# Tuning a nanobody against a bacterial transcriptional regulator

Our target is a bacterial transcriptional regulator, or possibly one domain of it: MFFAYRDFTGEPDSILEDQNMGRAHHRAIYFIGRSPGISVSELLVILNITKQSLSRVLSALMEDGFVLQETGTTDRRQRLLYLTDKGTALEHQLTSLQGKRFARAYREAGVDAVEGFQRVLRGLVDQSTRDQIDSFDDKPK

And here is the nanobody we start from: QVQLQESGGGLVQAGGSLRLSCAASGSVSIKGTVTWYRQAPGKQREWVATMTSEGRTGYASSVEGRFTLSRDNAKNTVYLQMNSLKPEDTAVYYCNLWQDRRPYWGQGTQVTVSS

Backbone model:
Amino acid sequence: MFFAYRDFTGEPDSILEDQNMGRAHHRAIYFIGRSPGISVSELLVILNITKQSLSRVLSALMEDGFVLQETGTTDRRQRLLYLTDKGTALEHQLTSLQGKRFARAYREAGVDAVEGFQRVLRGLVDQSTRDQIDSFDDKPK
Amino acid sequence: QVQLQESGGGLVQAGGSLRLSCAASGSVSIKGTVTWYRQAPGKQREWVATMTSEGRTGYASSVEGRFTLSRDNAKNTVYLQMNSLKPEDTAVYYCNLWQDRRPYWGQGTQVTVSS
């Protein structure tokens, strides 16, 4: 597991370092890209970091032109997040690197192994995390 | 070389208005994300406002409510309407376009707000 983690994170970390960004910035970009219009409070729950840490990450992403924030139309206290075209390009670059590595590994392992891997991964996380995952996947956009 | 061209800067009294324009030279159509930055003498460059290709906008807190981005596709131009100007808005304003996976920059336009 250590060697897979080391090699899997190496290429994305290099791209992020060139942008003066870390893994928290990558995670924010990923989830915003997957769920356009996600609220700051929803993202905070998913990332499980302090409010102050997320505020710093989002400010940097907005200042560098990767993310923008809009006030919600239904609840004006909500801050809704979207990727810019620049943010989408970065998210695709990072995801493409990891996606190629996963796609190769999945083809080599086969469908039964992939399904088993997903069940094992779900078993490794806390019950509260499983509930978060299930809630997020079922949430209307 | 393709460049963005800012225009509409100048000297204005506090409380006044200016409209900055950002247009591309050559054959480049402005379709991507446009971002305005500003830099006052002796200060770091500051983010001002962003408009995405889909027309979503975001503003720095220091200008929200006073500045408005708009786009005119027929003229291939993005505008920054600046109302209720303050002396602290004095800076060189730069337009940036992120498009085709690369940035384009303008040379800047000077905005001076006198009290």

The site spans helical residues of the target (Met62 to Asp64, Asp85, Lys86 and Ala89), strand residues (Leu68 to Thr71, and Tyr82) and the loop residues Gly65 and Thr84. The nanobody, numbered sequentially along its chain, meets it with all three CDR loops and with framework residues Tyr37 and Trp47, which touch the target's Glu63.

Every structure and every change in binding here comes from computation, not experiment. At each step we compare a variant with the parent sequence, meaning the best design so far.

## Step 1: Arg56Ser/Arg101His

We begin with Arg56Ser/Arg101His, and predicted binding is much weaker. In the parent, Arg56 of CDR2 lies against the target's Leu68, Glu70 and Tyr82 and forms a salt bridge with Glu70, while Arg101 of CDR3 only grazes Ala89. The variant has no reliable pose. Serine lacks both the reach and the charge of Arg56, making that mutation the likelier cause, though the two arrive together.

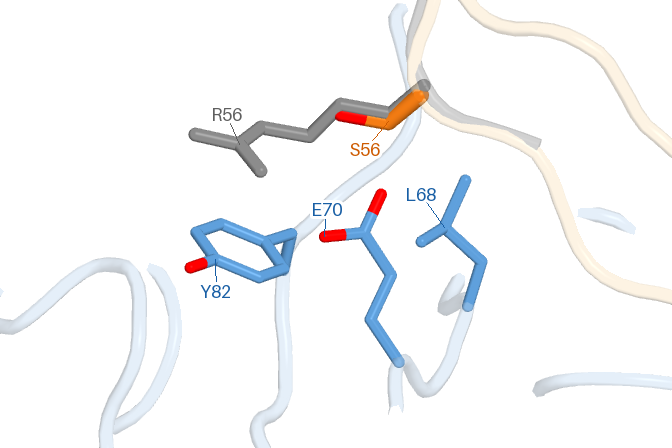
Arg56Ser is overlaid on the parent's pose, with the old side chain gray, the new one orange, and the target's Leu68, Glu70 and Tyr82 blue. Throughout, dashed lines are the polar contacts of just the one model drawn; the description keeps to bonds found in a majority of the models.

## Step 2: Thr50Val/Ser53Arg

Thr50Val/Ser53Arg, both in CDR2, is predicted to diminish binding. The parent's Thr50 just brushes the target's Thr84, whereas Ser53 hydrogen-bonds to Asp85 through backbone and side chain. Arginine beside an aspartate sounds attractive, yet no convincing complex emerges. It may be too long to replace serine's close-range bonding, but we cannot separate its effect from the valine's.

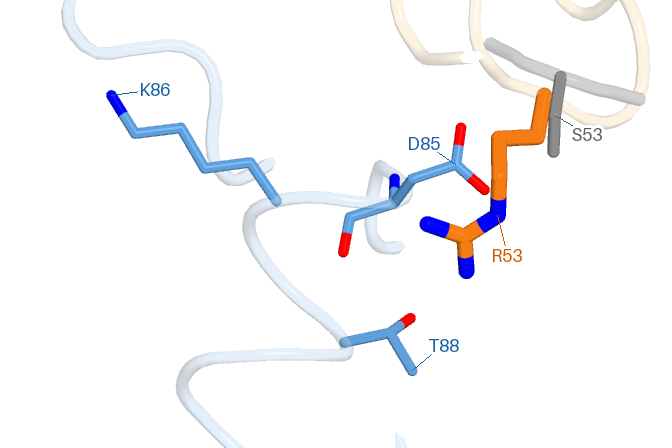
Ser53Arg is placed on the parent's pose, near the target's Asp85, Lys86 and Thr88.

## Step 3: Arg56Tyr

Arg56Tyr is predicted to be very damaging. A ring could in principle cover the target's Leu68 and Tyr82, but it cannot replace the salt bridge to Glu70, and the pose becomes uncertain. With this position now changed alone, we can infer that bulk is not enough: arginine's charge and flexible reach probably matter.

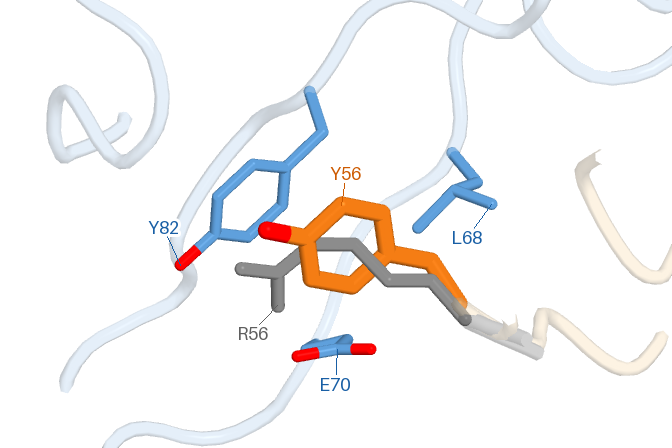
Arg56Tyr is superimposed on the parent's pose, with the target's Leu68, Glu70 and Tyr82.

## Step 4: Thr33Ser

With Thr33Ser, predicted binding falls sharply. Thr33, in CDR1, nestles against the target's Thr84 and Asp85 and hydrogen-bonds to both the backbone and side chain of Asp85. Serine keeps the hydroxyl and loses only a methyl group, yet we get no dependable pose. Perhaps it fills the space too loosely to hold its polar group in place.

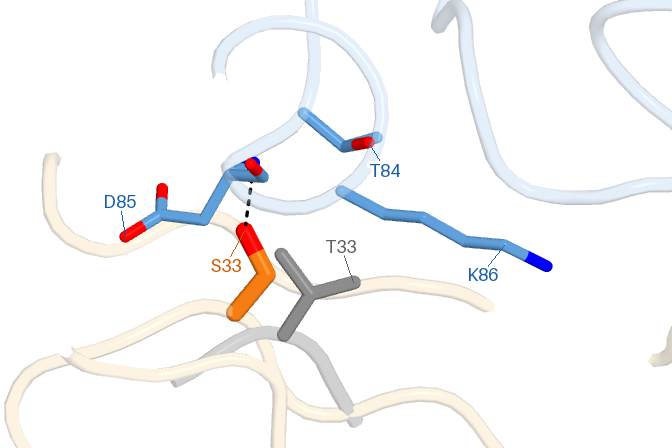
Thr33Ser is shown beside the target's Thr84, Asp85 and Lys86.

## Step 5: Trp98Tyr

Trp98Tyr, in CDR3, is predicted to be tolerated, with essentially no change in binding. Tryptophan rests on the target's Asp85 and Lys86; tyrosine does the same and also reaches Ala89. Either ring seems able to cover this stretch of helix. With nothing gained, we keep Trp98.

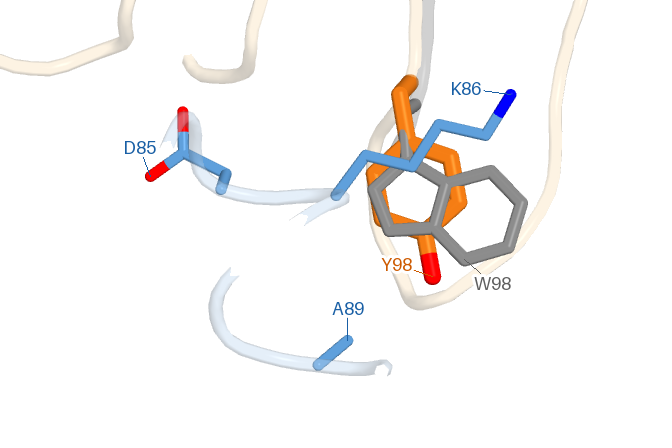
Trp98Tyr appears with the target's Asp85, Lys86 and Ala89.

## Step 6: Thr52Ile

Predicted binding is weaker for Thr52Ile. This CDR2 threonine sits against the target's Leu68 and Thr84, so you might expect a more hydrophobic residue to suit it. But the variant finds no well-defined placement. Isoleucine may be too large here, or the hydroxyl may be missed.

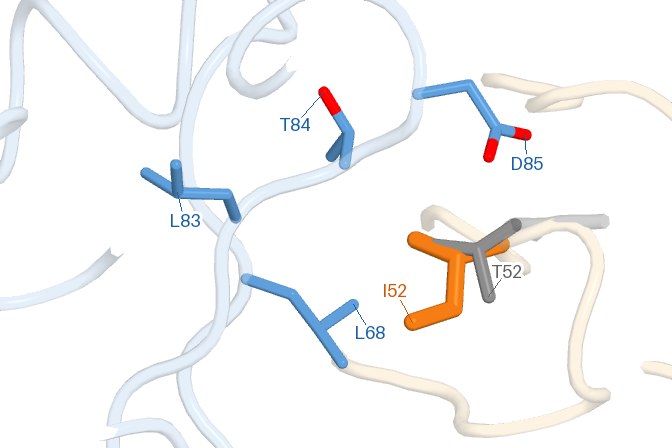
Thr52Ile is shown among the target's Leu68, Leu83, Thr84 and Asp85.

## Step 7: Gly58Phe

Gly58Phe is predicted to diminish binding severely. The parent's glycine, in CDR2, lightly touches the target's strand at Gln69, and with phenylalanine the docking becomes unreliable. A faint contact need not mean spare room. Glycine may be what lets the two backbones approach.

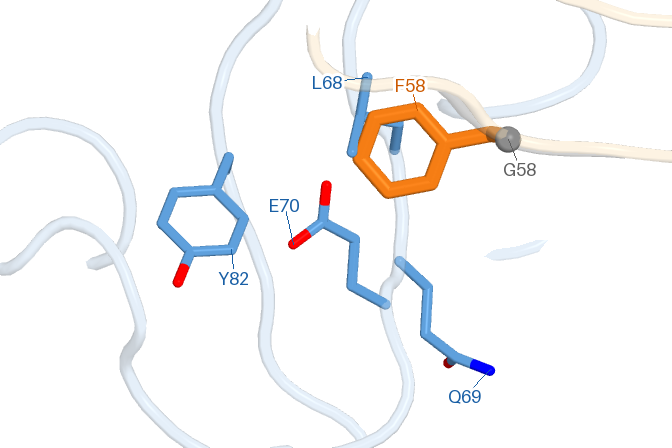
Gly58Phe is laid over the parent's pose, with the target's Leu68, Gln69, Glu70 and Tyr82.

## Step 8: Thr50Val/Ser53His

For Thr50Val/Ser53His, the prediction is a large loss of binding. We again give up Thr50, near the target's Thr84, and Ser53, bonded to Asp85, and again no trustworthy pose results. Histidine, like arginine, may crowd the aspartate. But both variants carry Val50, so the valine could be responsible too.

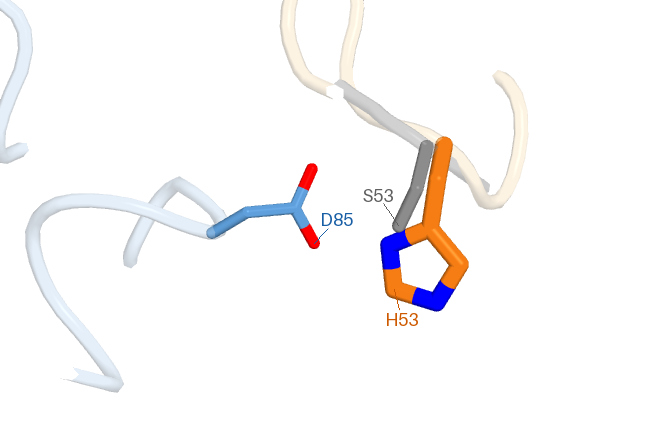
Ser53His is drawn next to the target's Asp85.

## Step 9: Thr33His

Thr33His is predicted to be strongly damaging. Histidine can make hydrogen bonds, but its ring is probably too bulky to reproduce threonine's fit against the target's Thr84 and Asp85. The modelled complex is too uncertain to show us new contacts.

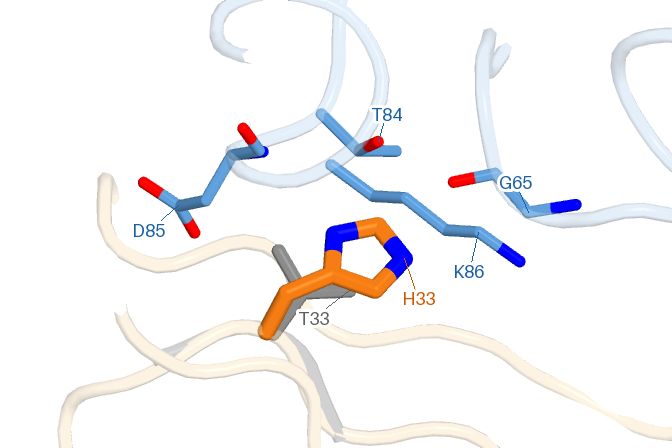
Thr33His is set on the parent's pose, with the target's Gly65, Thr84, Asp85 and Lys86.

## Step 10: Thr33Tyr/Thr57Asp

Thr33Tyr/Thr57Asp leaves predicted binding far weaker. Tyrosine puts a still larger ring by the target's Asp85. Meanwhile Thr57, in CDR2, which skims Leu68, Gln69 and Glu70, becomes an acid near that glutamate. With no credible pose, we could be seeing crowding, repulsion or both.

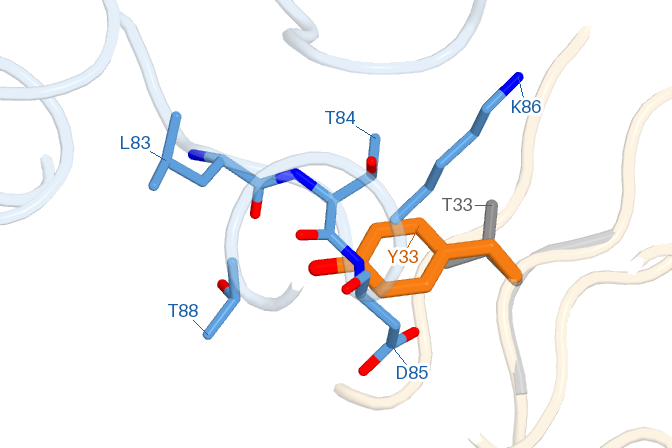
Thr33Tyr is overlaid on the parent's pose, among the target's Leu83, Thr84, Asp85, Lys86 and Thr88.

## Step 11: Arg101Tyr

Arg101Tyr is predicted to boost binding. Where arginine only grazes the target's Ala89, tyrosine settles against it. Alanine offers a small nonpolar surface and no charge to pair with, so a flat ring plausibly suits it better. We carry Tyr101 forward in the parent sequence.

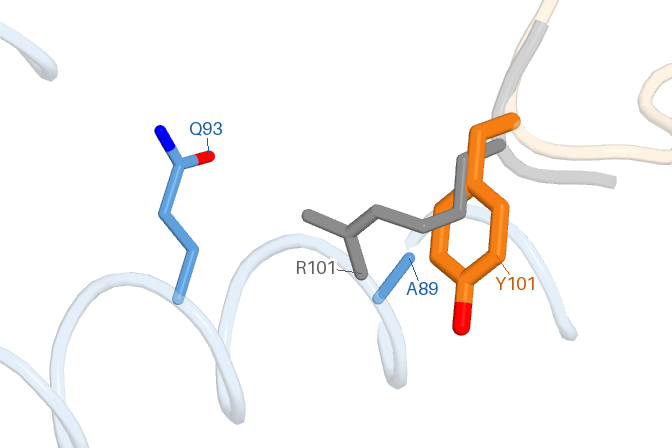
Arg101Tyr is shown with the target's Ala89 and Gln93.

## Step 12: Thr33Asp

Thr33Asp is predicted to be advantageous. Aspartate keeps the packing against the target's Thr84 and Asp85, and now hydrogen-bonds to the backbone of Lys86 as well as Asp85. There are costs: threonine's bonds to the Asp85 side chain go, the binder's Ser53 loses its backbone bond to that residue, and two negative charges sit close together.

So why the gain? Asp85 and Lys86 lie at the start of a helix, where exposed backbone NH groups welcome a short carboxylate. That capping may outweigh the repulsion, and serine, histidine and tyrosine would offer no such charge. Asp33 joins the parent sequence.

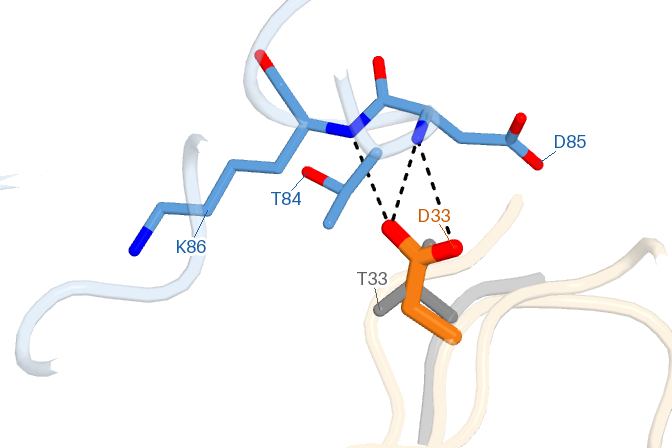
Thr33Asp is drawn against the target's Thr84, Asp85 and Lys86.

## Step 13: Pro103Ser

Pro103Ser leaves predicted binding about where it is. Neither residue at this CDR3 position makes lasting contact with the target. Elsewhere, the binder's Glu64 picks up a hydrogen bond to the target's Thr71, but with no net benefit, so Pro103 stays.

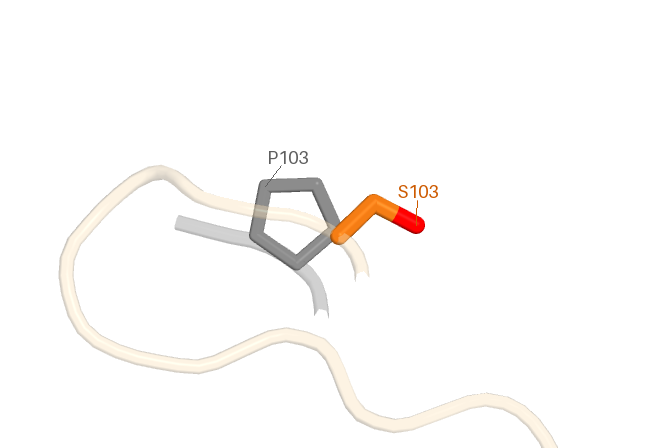
Pro103Ser is shown with no target residue close enough to draw.

## Step 14: Thr57Lys/Gly58Ser

Thr57Lys/Gly58Ser is predicted to be highly damaging. In the parent, both positions lightly touch the target's Leu68 and Gln69, and Thr57 also brushes Glu70. The variant has no settled pose. Recalling Gly58Phe, we might suspect that even a small side chain at 58 gets in the way, although this pair alone cannot tell us.

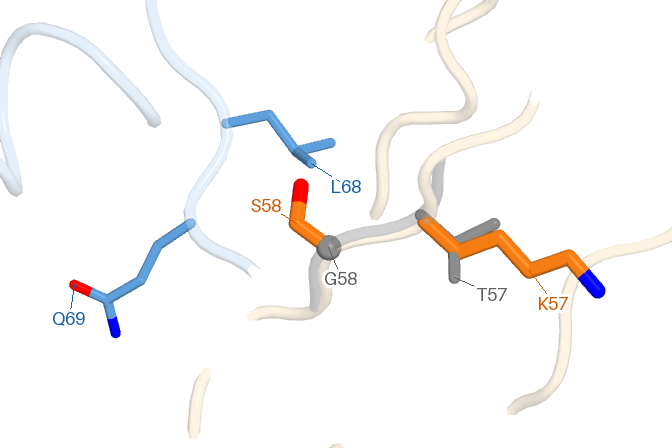
Thr57Lys/Gly58Ser is superimposed on the parent's pose, beside the target's Leu68 and Gln69.

## Step 15: Thr52Ser/Thr57Lys

With Thr52Ser/Thr57Lys, predicted binding is stronger. Ser52 gives up threonine's packing on the target's Leu68 and Thr84, keeping just a light touch on Leu68. Lys57 turns a glancing contact into a hydrogen bond from its own backbone to Glu70. Notice that this is not a salt bridge.

A smaller residue at 52 may let CDR2 settle against the strand, and lysine's charge may suit the acidic surroundings, but neither mutation is tested alone. Since Lys57 is acceptable here, Gly58Ser looks the likelier culprit in the previous step. Both Ser52 and Lys57 enter the parent sequence.

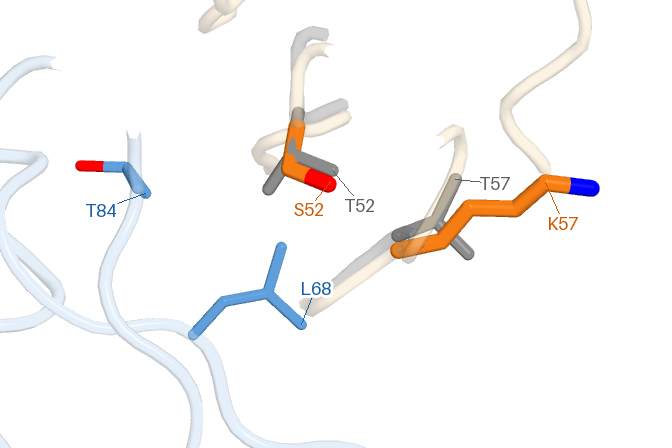
Thr52Ser/Thr57Lys is shown with the target's Leu68 and Thr84.

## Step 16: Ser52Tyr

Ser52Tyr is predicted to weaken binding greatly. Serine makes only slight contact with the target's Leu68, yet replacing it with a ring leaves no reliable complex. Together with Thr52Ile, this suggests that the position has room only for something small. We keep Ser52.

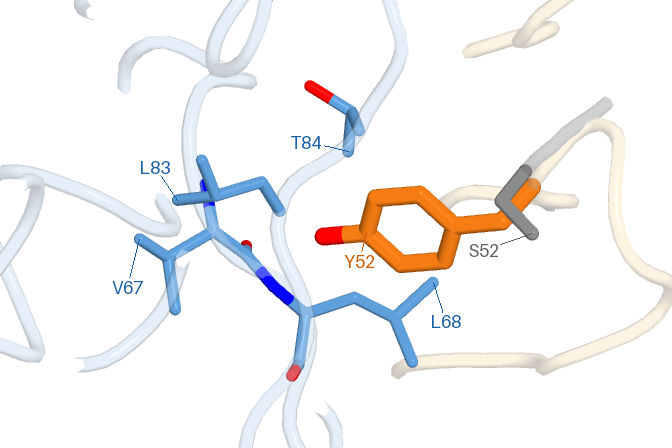
Ser52Tyr is placed on the parent's pose, with the target's Val67, Leu68, Leu83 and Thr84.

## What this target wants

Our best design carries Thr33Asp/Thr52Ser/Thr57Lys/Arg101Tyr: QVQLQESGGGLVQAGGSLRLSCAASGSVSIKGDVTWYRQAPGKQREWVATMSSEGRKGYASSVEGRFTLSRDNAKNTVYLQMNSLKPEDTAVYYCNLWQDYRPYWGQGTQVTVSS

Its predicted binding is far stronger than the starting nanobody's, though the modelled interface is only moderately certain.

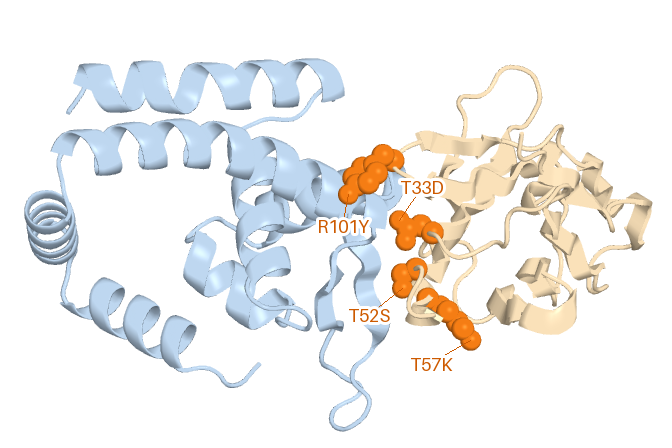
The whole final complex shows the target in pale blue and the binder in pale orange, with side chains that differ from the start as orange spheres.

Along the target's strands, the predictions favor arginine at binder position 56, paired with Glu70, lying against Leu68 and hydrogen-bonded to Tyr82. Around it they favor a compact CDR2, with glycine at 58 and a small polar residue at 52. Ser52 is favored in combination with Lys57, whose backbone bonds to Glu70.

At the helix beginning with the target's Asp85, they favor aspartate at binder position 33 to engage the backbone, with Ser53 bonding to Asp85 and Thr50, now against Leu68, retained. Farther along, they favor aromatic rings: tryptophan or tyrosine at 98, and tyrosine at 101 over Ala89. The framework's Tyr37 and Trp47 hold the patch around the target's Met62 and Glu63, though neither is varied here.

What the predictions discourage is losing Arg56, putting serine or a ring at 33, and adding bulk at 52 or 58, or at 53 alongside Val50. In short, they favor short polar residues where the chains come close, a long positive one reaching Glu70, and rings across the helix surface.